# A helical minibinder against an HTH-type transcriptional regulator

The starting design is a three-helix minibinder of 67 residues, set against an HTH-type transcriptional regulator from Thermococci. Every structure and binding outcome here is a computational prediction, with no assay behind it.

Target sequence: MGIEEAKKIILELYANTARRLGQSELIGYIYGALFFSEDPLSLGDISELTGYSLSHVSSAMKVLESVGLVRRIKKPGDRKVYFVATKTFSEWRSSAFYDNIMDNIRETREKLLEALKELEGEESEEAEKLRQKINMALRRNEISEKLLSLIMKFDSEEELLETLEECLKKRK

Starting binder: SIKEKLDDFFFDLSFYLYNPDGGVTKESIELVKSFLKVLEEALSVEPHENIEEFAEILKEWLEVMEN

Predicted starting complex, target first:
């Protein structure tokens, strides 16, 4: 059944998305702590800062690392593992973050287009509503690709900040 | 400050790019609107191709996410 197969594809896409967001509150807190910190942080530092157990922080950190939002570093002469957020355009460009996002964008587009093909010739109200949802998801997918492509055009976050600050200082 | 708005915007952008279908909140929409105003103020002073493109993409984002 074309509609049921399209629903299955969409359900699988949402299940993957929900799985990635299953720790979103803690993951957001950890990433925020790293993003706004001037110093690399260890798992212990993050556990103390966030109030979550070391075990929970470690698990959430693996998720953040796998998607490229954080990376581990080692300080000279220190056996501890520290983490930093991927937060500059150059770091985004050279990290797993760019590759992971681009892979997700392409895979999502392919699945959404496949779901649309399963709906070809279906004229029920249910099919039309599902088609509308798929097309909106394709539109969001396209915007995500445009944003990522634009970010890759900037050499540095500092250059953008300086340009904006200089322009606004000139305005009276 | 502009740096704070920029940091907040890129923090939210990181999550949006990772999950464009599930992570949009009213707070994210207001942050994008606030940052877009900064871009538009800069453009009113001096043209800049990449900032223009940035502003146009954010306008498109808002159109889609608010509807």

The binder's first helix lays a row of aliphatic and aromatic side chains along the target, and the following loop reaches target Arg140. Helices 2 and 3 cover the target's C-terminal helices, with salt bridges at the edges. Each design modifies the parent sequence, meaning the best one so far.

## Helix 1 and its surroundings

The first change, F11W, enlarges binder Phe11, which rests on target Tyr31, Gly32, Phe35 and Phe36. In its presence, predicted binding appears essentially unaffected, and the parent sequence stays. Tryptophan touches the same residues, so the larger ring seems to add little.

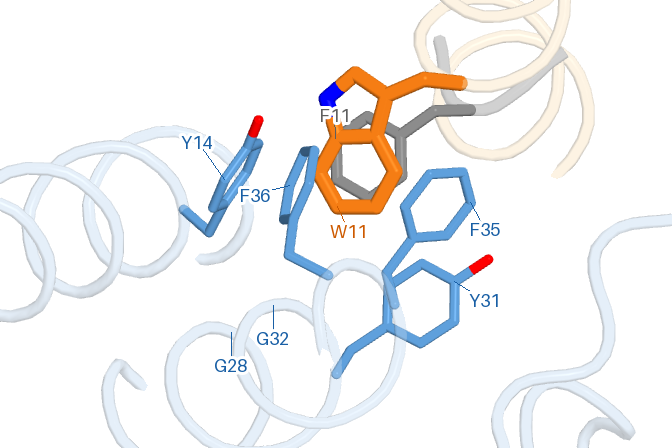
F11W beside target Tyr31, Gly32, Phe35 and Phe36, with the old side chain gray, the new one orange and target residues blue. Only one of the repeated predictions is pictured each time, with dashes for its possible hydrogen bonds; some don't hold up in repeat predictions, and the text doesn't count them.

Next come L17K, N19Y and V64I. Binder Leu17 lies against target Ile101 and Ser144, Asn19 grazes target Leu21, and Val64 meets target Arg139 and Ile143. With these in place, the binder is predicted to underperform the parent sequence. Tyr19 hydrogen-bonds to target Ser144 and Ile64 adds target Arg140, but Lys17 moves to target Ser66 and Val67. Vacating leucine's largely nonpolar site may be the cost.

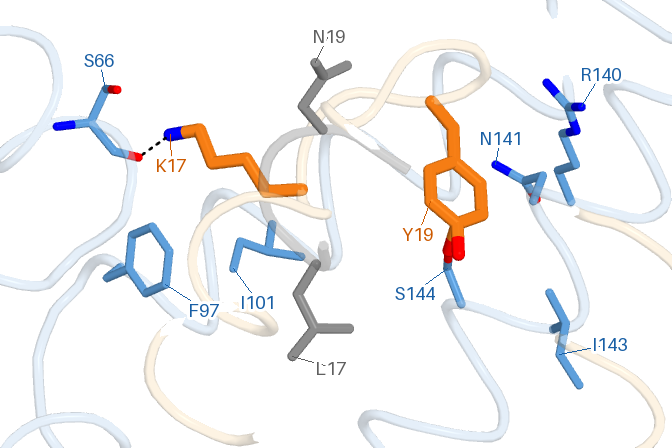
L17K and N19Y near target Ser66, Ile101 and Ser144.

I2L, L17A and D21A alter binder Ile2, which contacts target Leu161, Leu164, Glu165 and Leu168; Leu17 again; and Asp21, which pairs with target Arg140. The predicted direction for binding is steeply downward. Leu2 keeps only target Leu161 and Leu164, both alanines make scant contact, and the salt bridge disappears. Any of these losses could contribute.

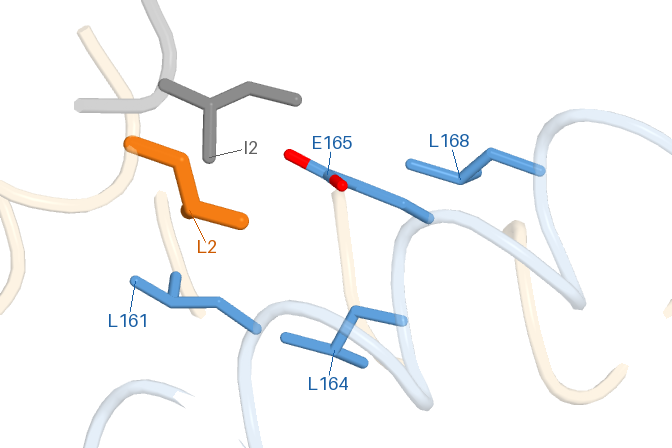
I2L beside target Leu161, Leu164, Glu165 and Leu168.

L58R replaces a helix 3 leucine that only brushes target Leu147. This change lowers predicted affinity sharply, and the model cannot place the binder with confidence. Leucine here may support the binder's own core, where a charge would be disruptive.

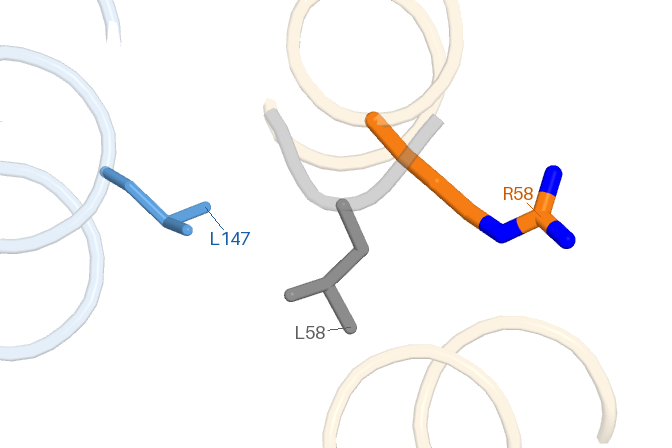
L58R near target Leu147.

## The loop and the adjoining helix face

D21Q neutralizes binder Asp21, the salt-bridge partner of target Arg140. In its presence, modelled binding appears enhanced, and this design becomes the parent sequence. Gln21 touches target Tyr14 and Ala137 and hydrogen-bonds to the Ala137 backbone, while the backbone of binder residues 21 and 22 bonds to target Arg140. These interactions apparently outweigh the lost charge pair.

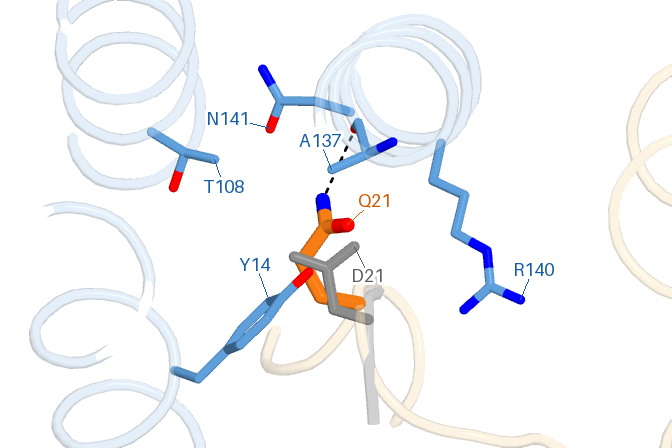
D21Q among target Tyr14, Ala137 and Arg140.

D12L, Y16F and L36K arrive together. Binder Asp12 and Leu36 have no lasting target contact, while Tyr16 sits on target Ser144 and Leu147 and hydrogen-bonds to the target's Arg140 backbone. The resulting binder is predicted to outbind the parent sequence, and all three changes carry forward. Phe16 gives up the hydrogen bond but adds target Ile143, plausibly suiting this nonpolar patch. Leu12 and Lys36 still lack steady contacts, yet indirect effects are possible, so the credit cannot be assigned.

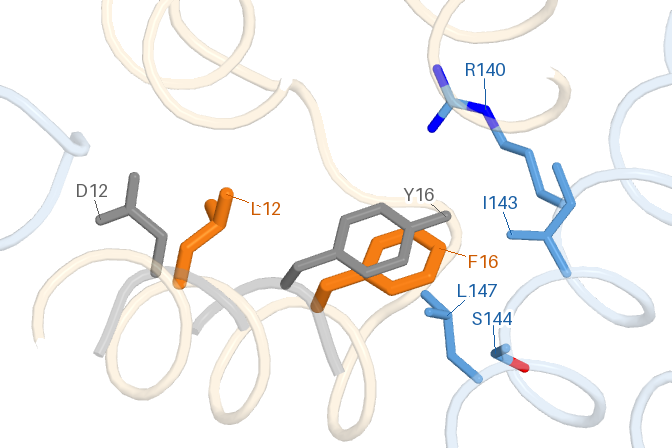
Y16F and D12L, with target Arg140, Ile143, Ser144 and Leu147.

Y18K replaces binder Tyr18, which now leans on target Ser66 and Val67. Predicted binding moves upward, and Lys18 joins the parent sequence. Lysine keeps both neighbors, and elsewhere binder Phe10 gains target Thr86 and Thr88. The local contacts do not explain the gain, though a long, flexible side chain may let the helix settle better.

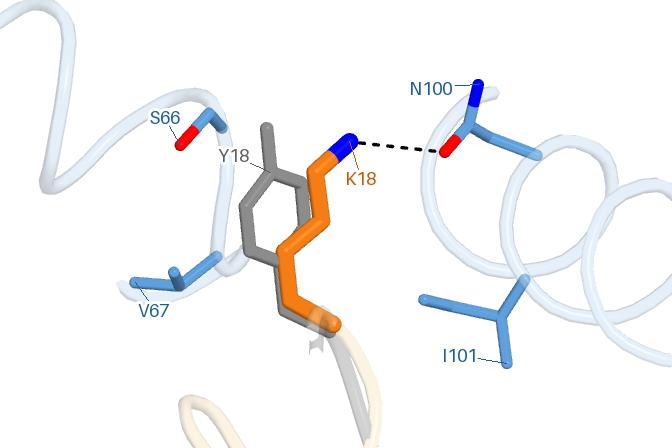
Y18K beside target Ser66 and Val67.

## Helices 2 and 3 and the flanking contacts

F16M, E27K and E53N alter binder Phe16, on target Ile143, Ser144 and Leu147; Glu27, on target Arg20; and Glu53, which touches target Leu150 and pairs with target Lys153. Together they lower predicted affinity greatly. Met16 and Asn53 hardly reach the target, the salt bridge is gone, and Lys27 puts a positive charge beside target Arg20. Packing and electrostatics probably both suffer.

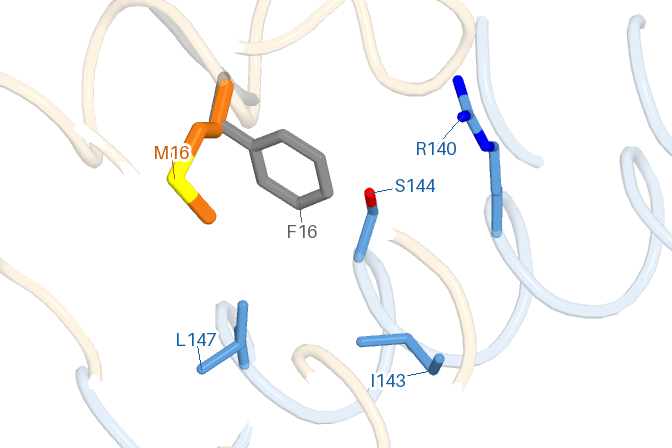
F16M near target Ile143, Ser144 and Leu147.

I2R, E27R and E60W revisit binder Ile2 and Glu27 and replace Glu60, which touches target Ile143 and pairs with target Lys146. In their presence, predicted binding appears diminished. Arg27 hydrogen-bonds to the target backbone at Arg19 and Arg20, and Trp60 spreads over target Arg139, Glu142, Ile143 and Lys146. However, Arg2 retains only target Leu168 and the Lys146 salt bridge is lost, which may outweigh those additions.

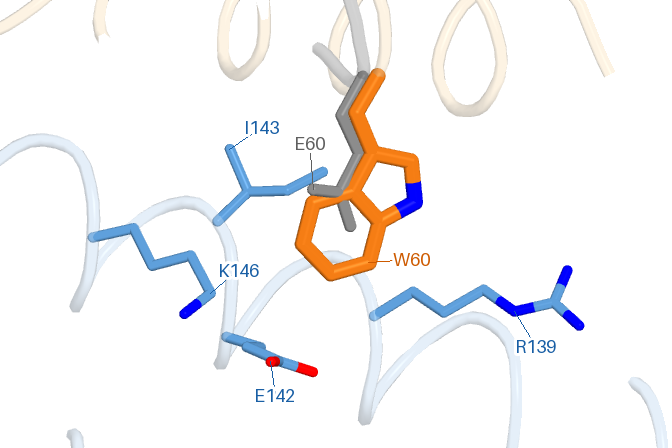
E60W against target Arg139, Glu142, Ile143 and Lys146.

L39V shortens binder Leu39, which rests on target Leu164. With valine in place, the binder is expected to underperform the parent sequence. Val39 scarcely touches that leucine, suggesting that this contact needs the longer reach.

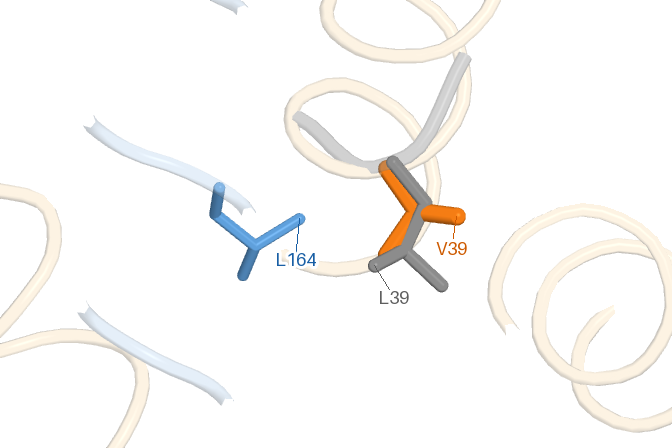
L39V opposite target Leu164.

M65Q replaces binder Met65, which lies against target Arg140. Predicted binding shows no clear movement, so methionine stays. Gln65 hydrogen-bonds to that arginine while the binder's Gln21 backbone loses its bond to it, perhaps an even trade.

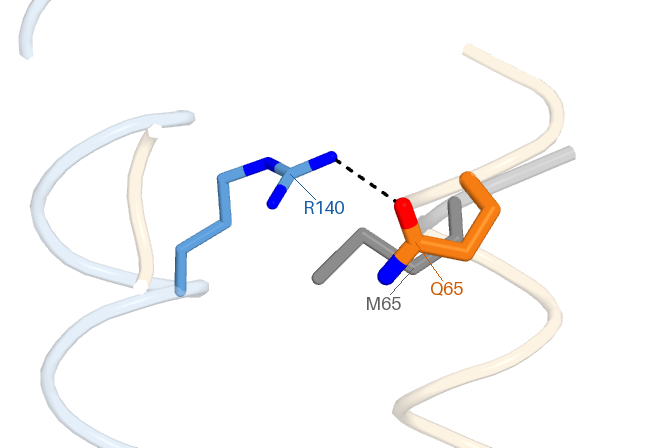
M65Q beside target Arg140.

## Along helix 1 and the rim of the interface

K3R, L17M and E63L alter binder Lys3, on target Leu161; Leu17, now among target Trp92, Ile101, Ser144 and Leu148; and Glu63, paired with target Arg139. The combination lowers predicted affinity. Arg3 gains a salt bridge to target Glu158 and Met17 keeps leucine's neighbors, but Leu63 loses steady contact. The broken charge pair is one candidate cause.

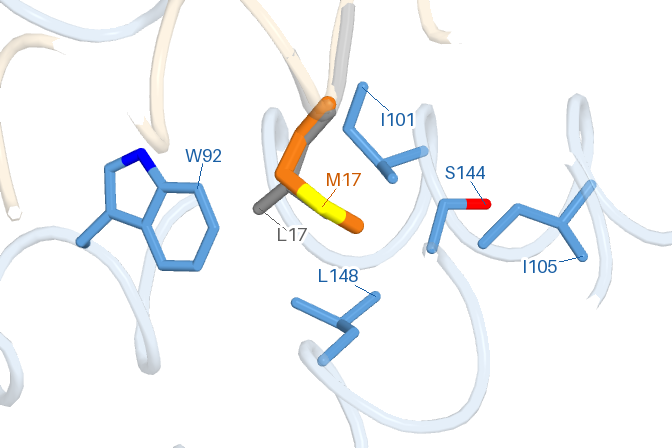
L17M among target Trp92, Ile101, Ser144 and Leu148.

D7L, D8F and S28T follow. Binder Asp7 sits near the like-charged target Glu157, while Asp8 and Ser28 skim target Arg20 and Leu21, with Asp8 also grazing target Thr17. In the presence of these changes, modelled binding appears diminished. Leu7 reaches target Leu13, Tyr14 and Thr17, Phe8 meets target Thr17 and Leu21, and Thr28 remains peripheral. The new packing may displace the helix, since binder Phe10 leaves target Thr86 and Thr88, though that loss recurs with many unrelated changes.

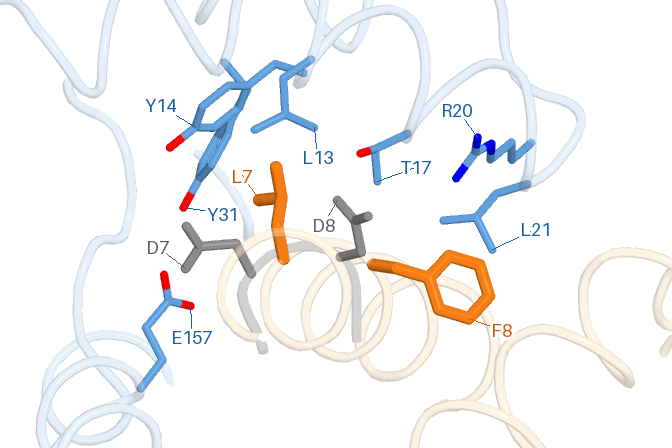
D7L and D8F near target Leu13, Tyr14, Thr17, Leu21 and Glu157.

I2V, K18N and F54Y alter binder Ile2, on its leucine-rich patch; Lys18, on target Ser66 and Val67; and Phe54, on target Leu147, Leu150 and Leu160. This binder is predicted to fall short of the parent sequence. Val2 loses target Glu165 and Leu168, and Asn18 loses target Ser66. Tyr54 hydrogen-bonds to the target's Leu150 backbone and adds Lys153 and Phe154, but leaves Leu147. The two shortened side chains may be responsible, though neither is isolated.

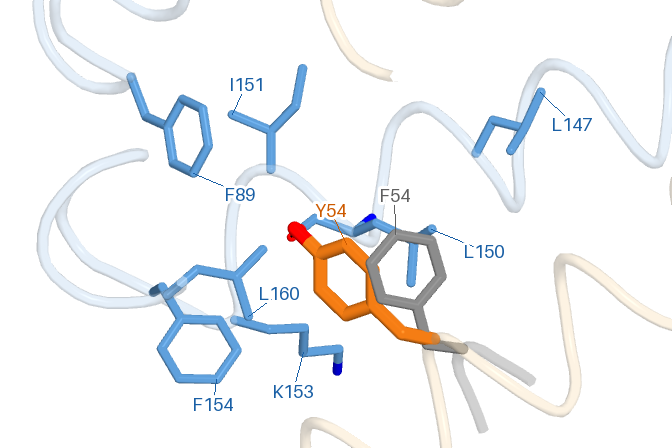
F54Y among target Leu147, Leu150, Lys153, Phe154 and Leu160.

E27I replaces binder Glu27, beside target Arg20. The predicted direction for binding is downward. Isoleucine still touches the arginine, but cannot complement its charge. A preference for an acid would also fit the earlier designs with lysine or arginine here.

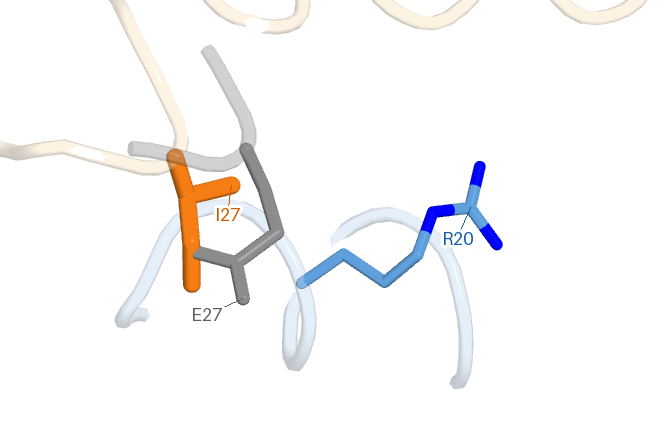
E27I beside target Arg20.

D8E lengthens binder Asp8, which lightly touches target Thr17, Arg20 and Leu21. The change lowers predicted affinity, even though Glu8 settles against target Thr17 and forms a salt bridge with target Arg20. The contacts leave this result unexplained.

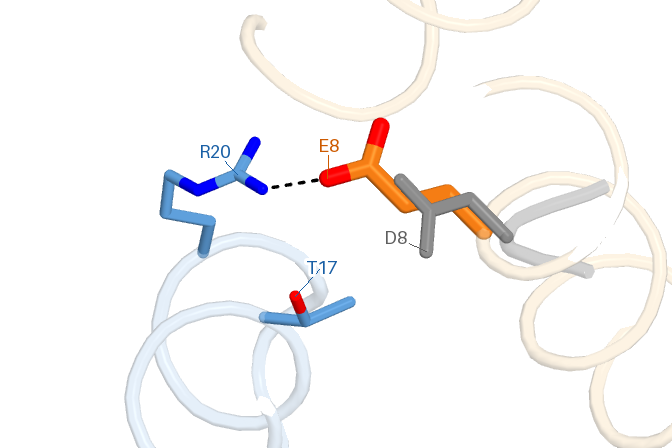
D8E near target Thr17 and Arg20.

K18T shortens binder Lys18, on target Ser66 and Val67. In its presence, predicted binding appears diminished. Threonine, like asparagine, retains only target Val67, so reach may matter. Tyrosine reaches both residues yet is predicted to trail lysine, so flexibility or charge probably matters too.

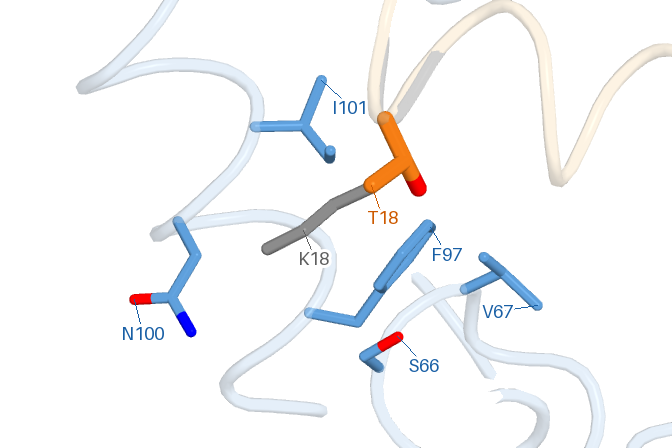
K18T beside target Ser66 and Val67.

L17M, this time alone, replaces binder Leu17 among target Trp92, Ile101, Ser144 and Leu148. With methionine in place, the binder is predicted to underperform the parent sequence. The neighbors are unchanged, although binder Ser14 loses target Trp92. Leucine's branched shape may fit best, consistent with the designs carrying lysine or alanine here.

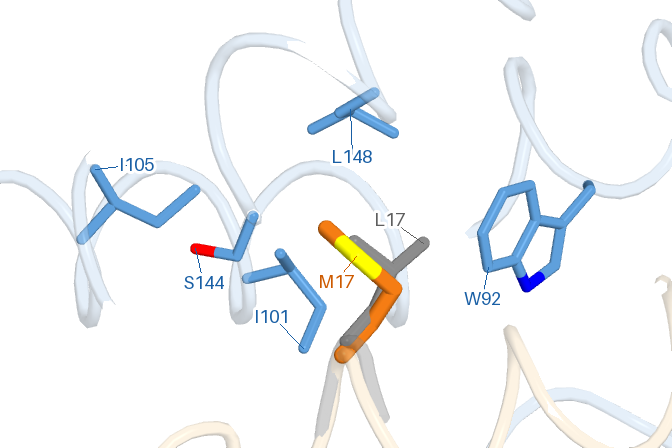
L17M alone, with target Trp92, Ile101, Ser144 and Leu148.

## What this target wants from a binder

The best design carries D12L, Y16F, Y18K, D21Q and L36K. Its predicted binding is far better than the starting design's, and its interface is modelled with confidence.

Final binder: SIKEKLDDFFFLLSFFLKNPQGGVTKESIELVKSFKKVLEEALSVEPHENIEEFAEILKEWLEVMEN

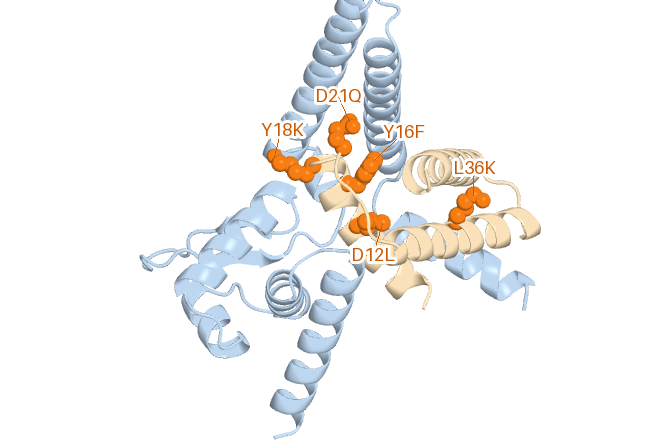
The final complex, with the target pale blue, the binder pale orange and side chains that differ from the start as orange spheres.

The predictions favor a hydrophobic first helix. Binder Phe10, Phe11 and Phe15 cover the region around target Leu69, and Leu17 fits beside target Trp92, Ile101 and Leu148. Binder Leu39 reaches target Leu164. Evidence from combined changes also supports binder Ile2 against the target's C-terminal leucines and Phe16 against target Ile143 and Leu147.

Toward the edges, the predictions favor flexible binder Lys18 over target Ser66 and Val67, hydrogen-bonding Gln21 by target Ala137 and Arg140, and acidic Glu27 beside target Arg20. Binder glutamates 53, 60 and 63 pair with target Lys153, Lys146 and Arg139 and seem worth keeping, though none is tested alone.

The models argue against arginine at binder position 58, methionine at 17, and shorter side chains at 18 or 39. They also caution against assuming that an extra contact helps: the added salt bridge at binder position 8 comes with weaker predicted binding.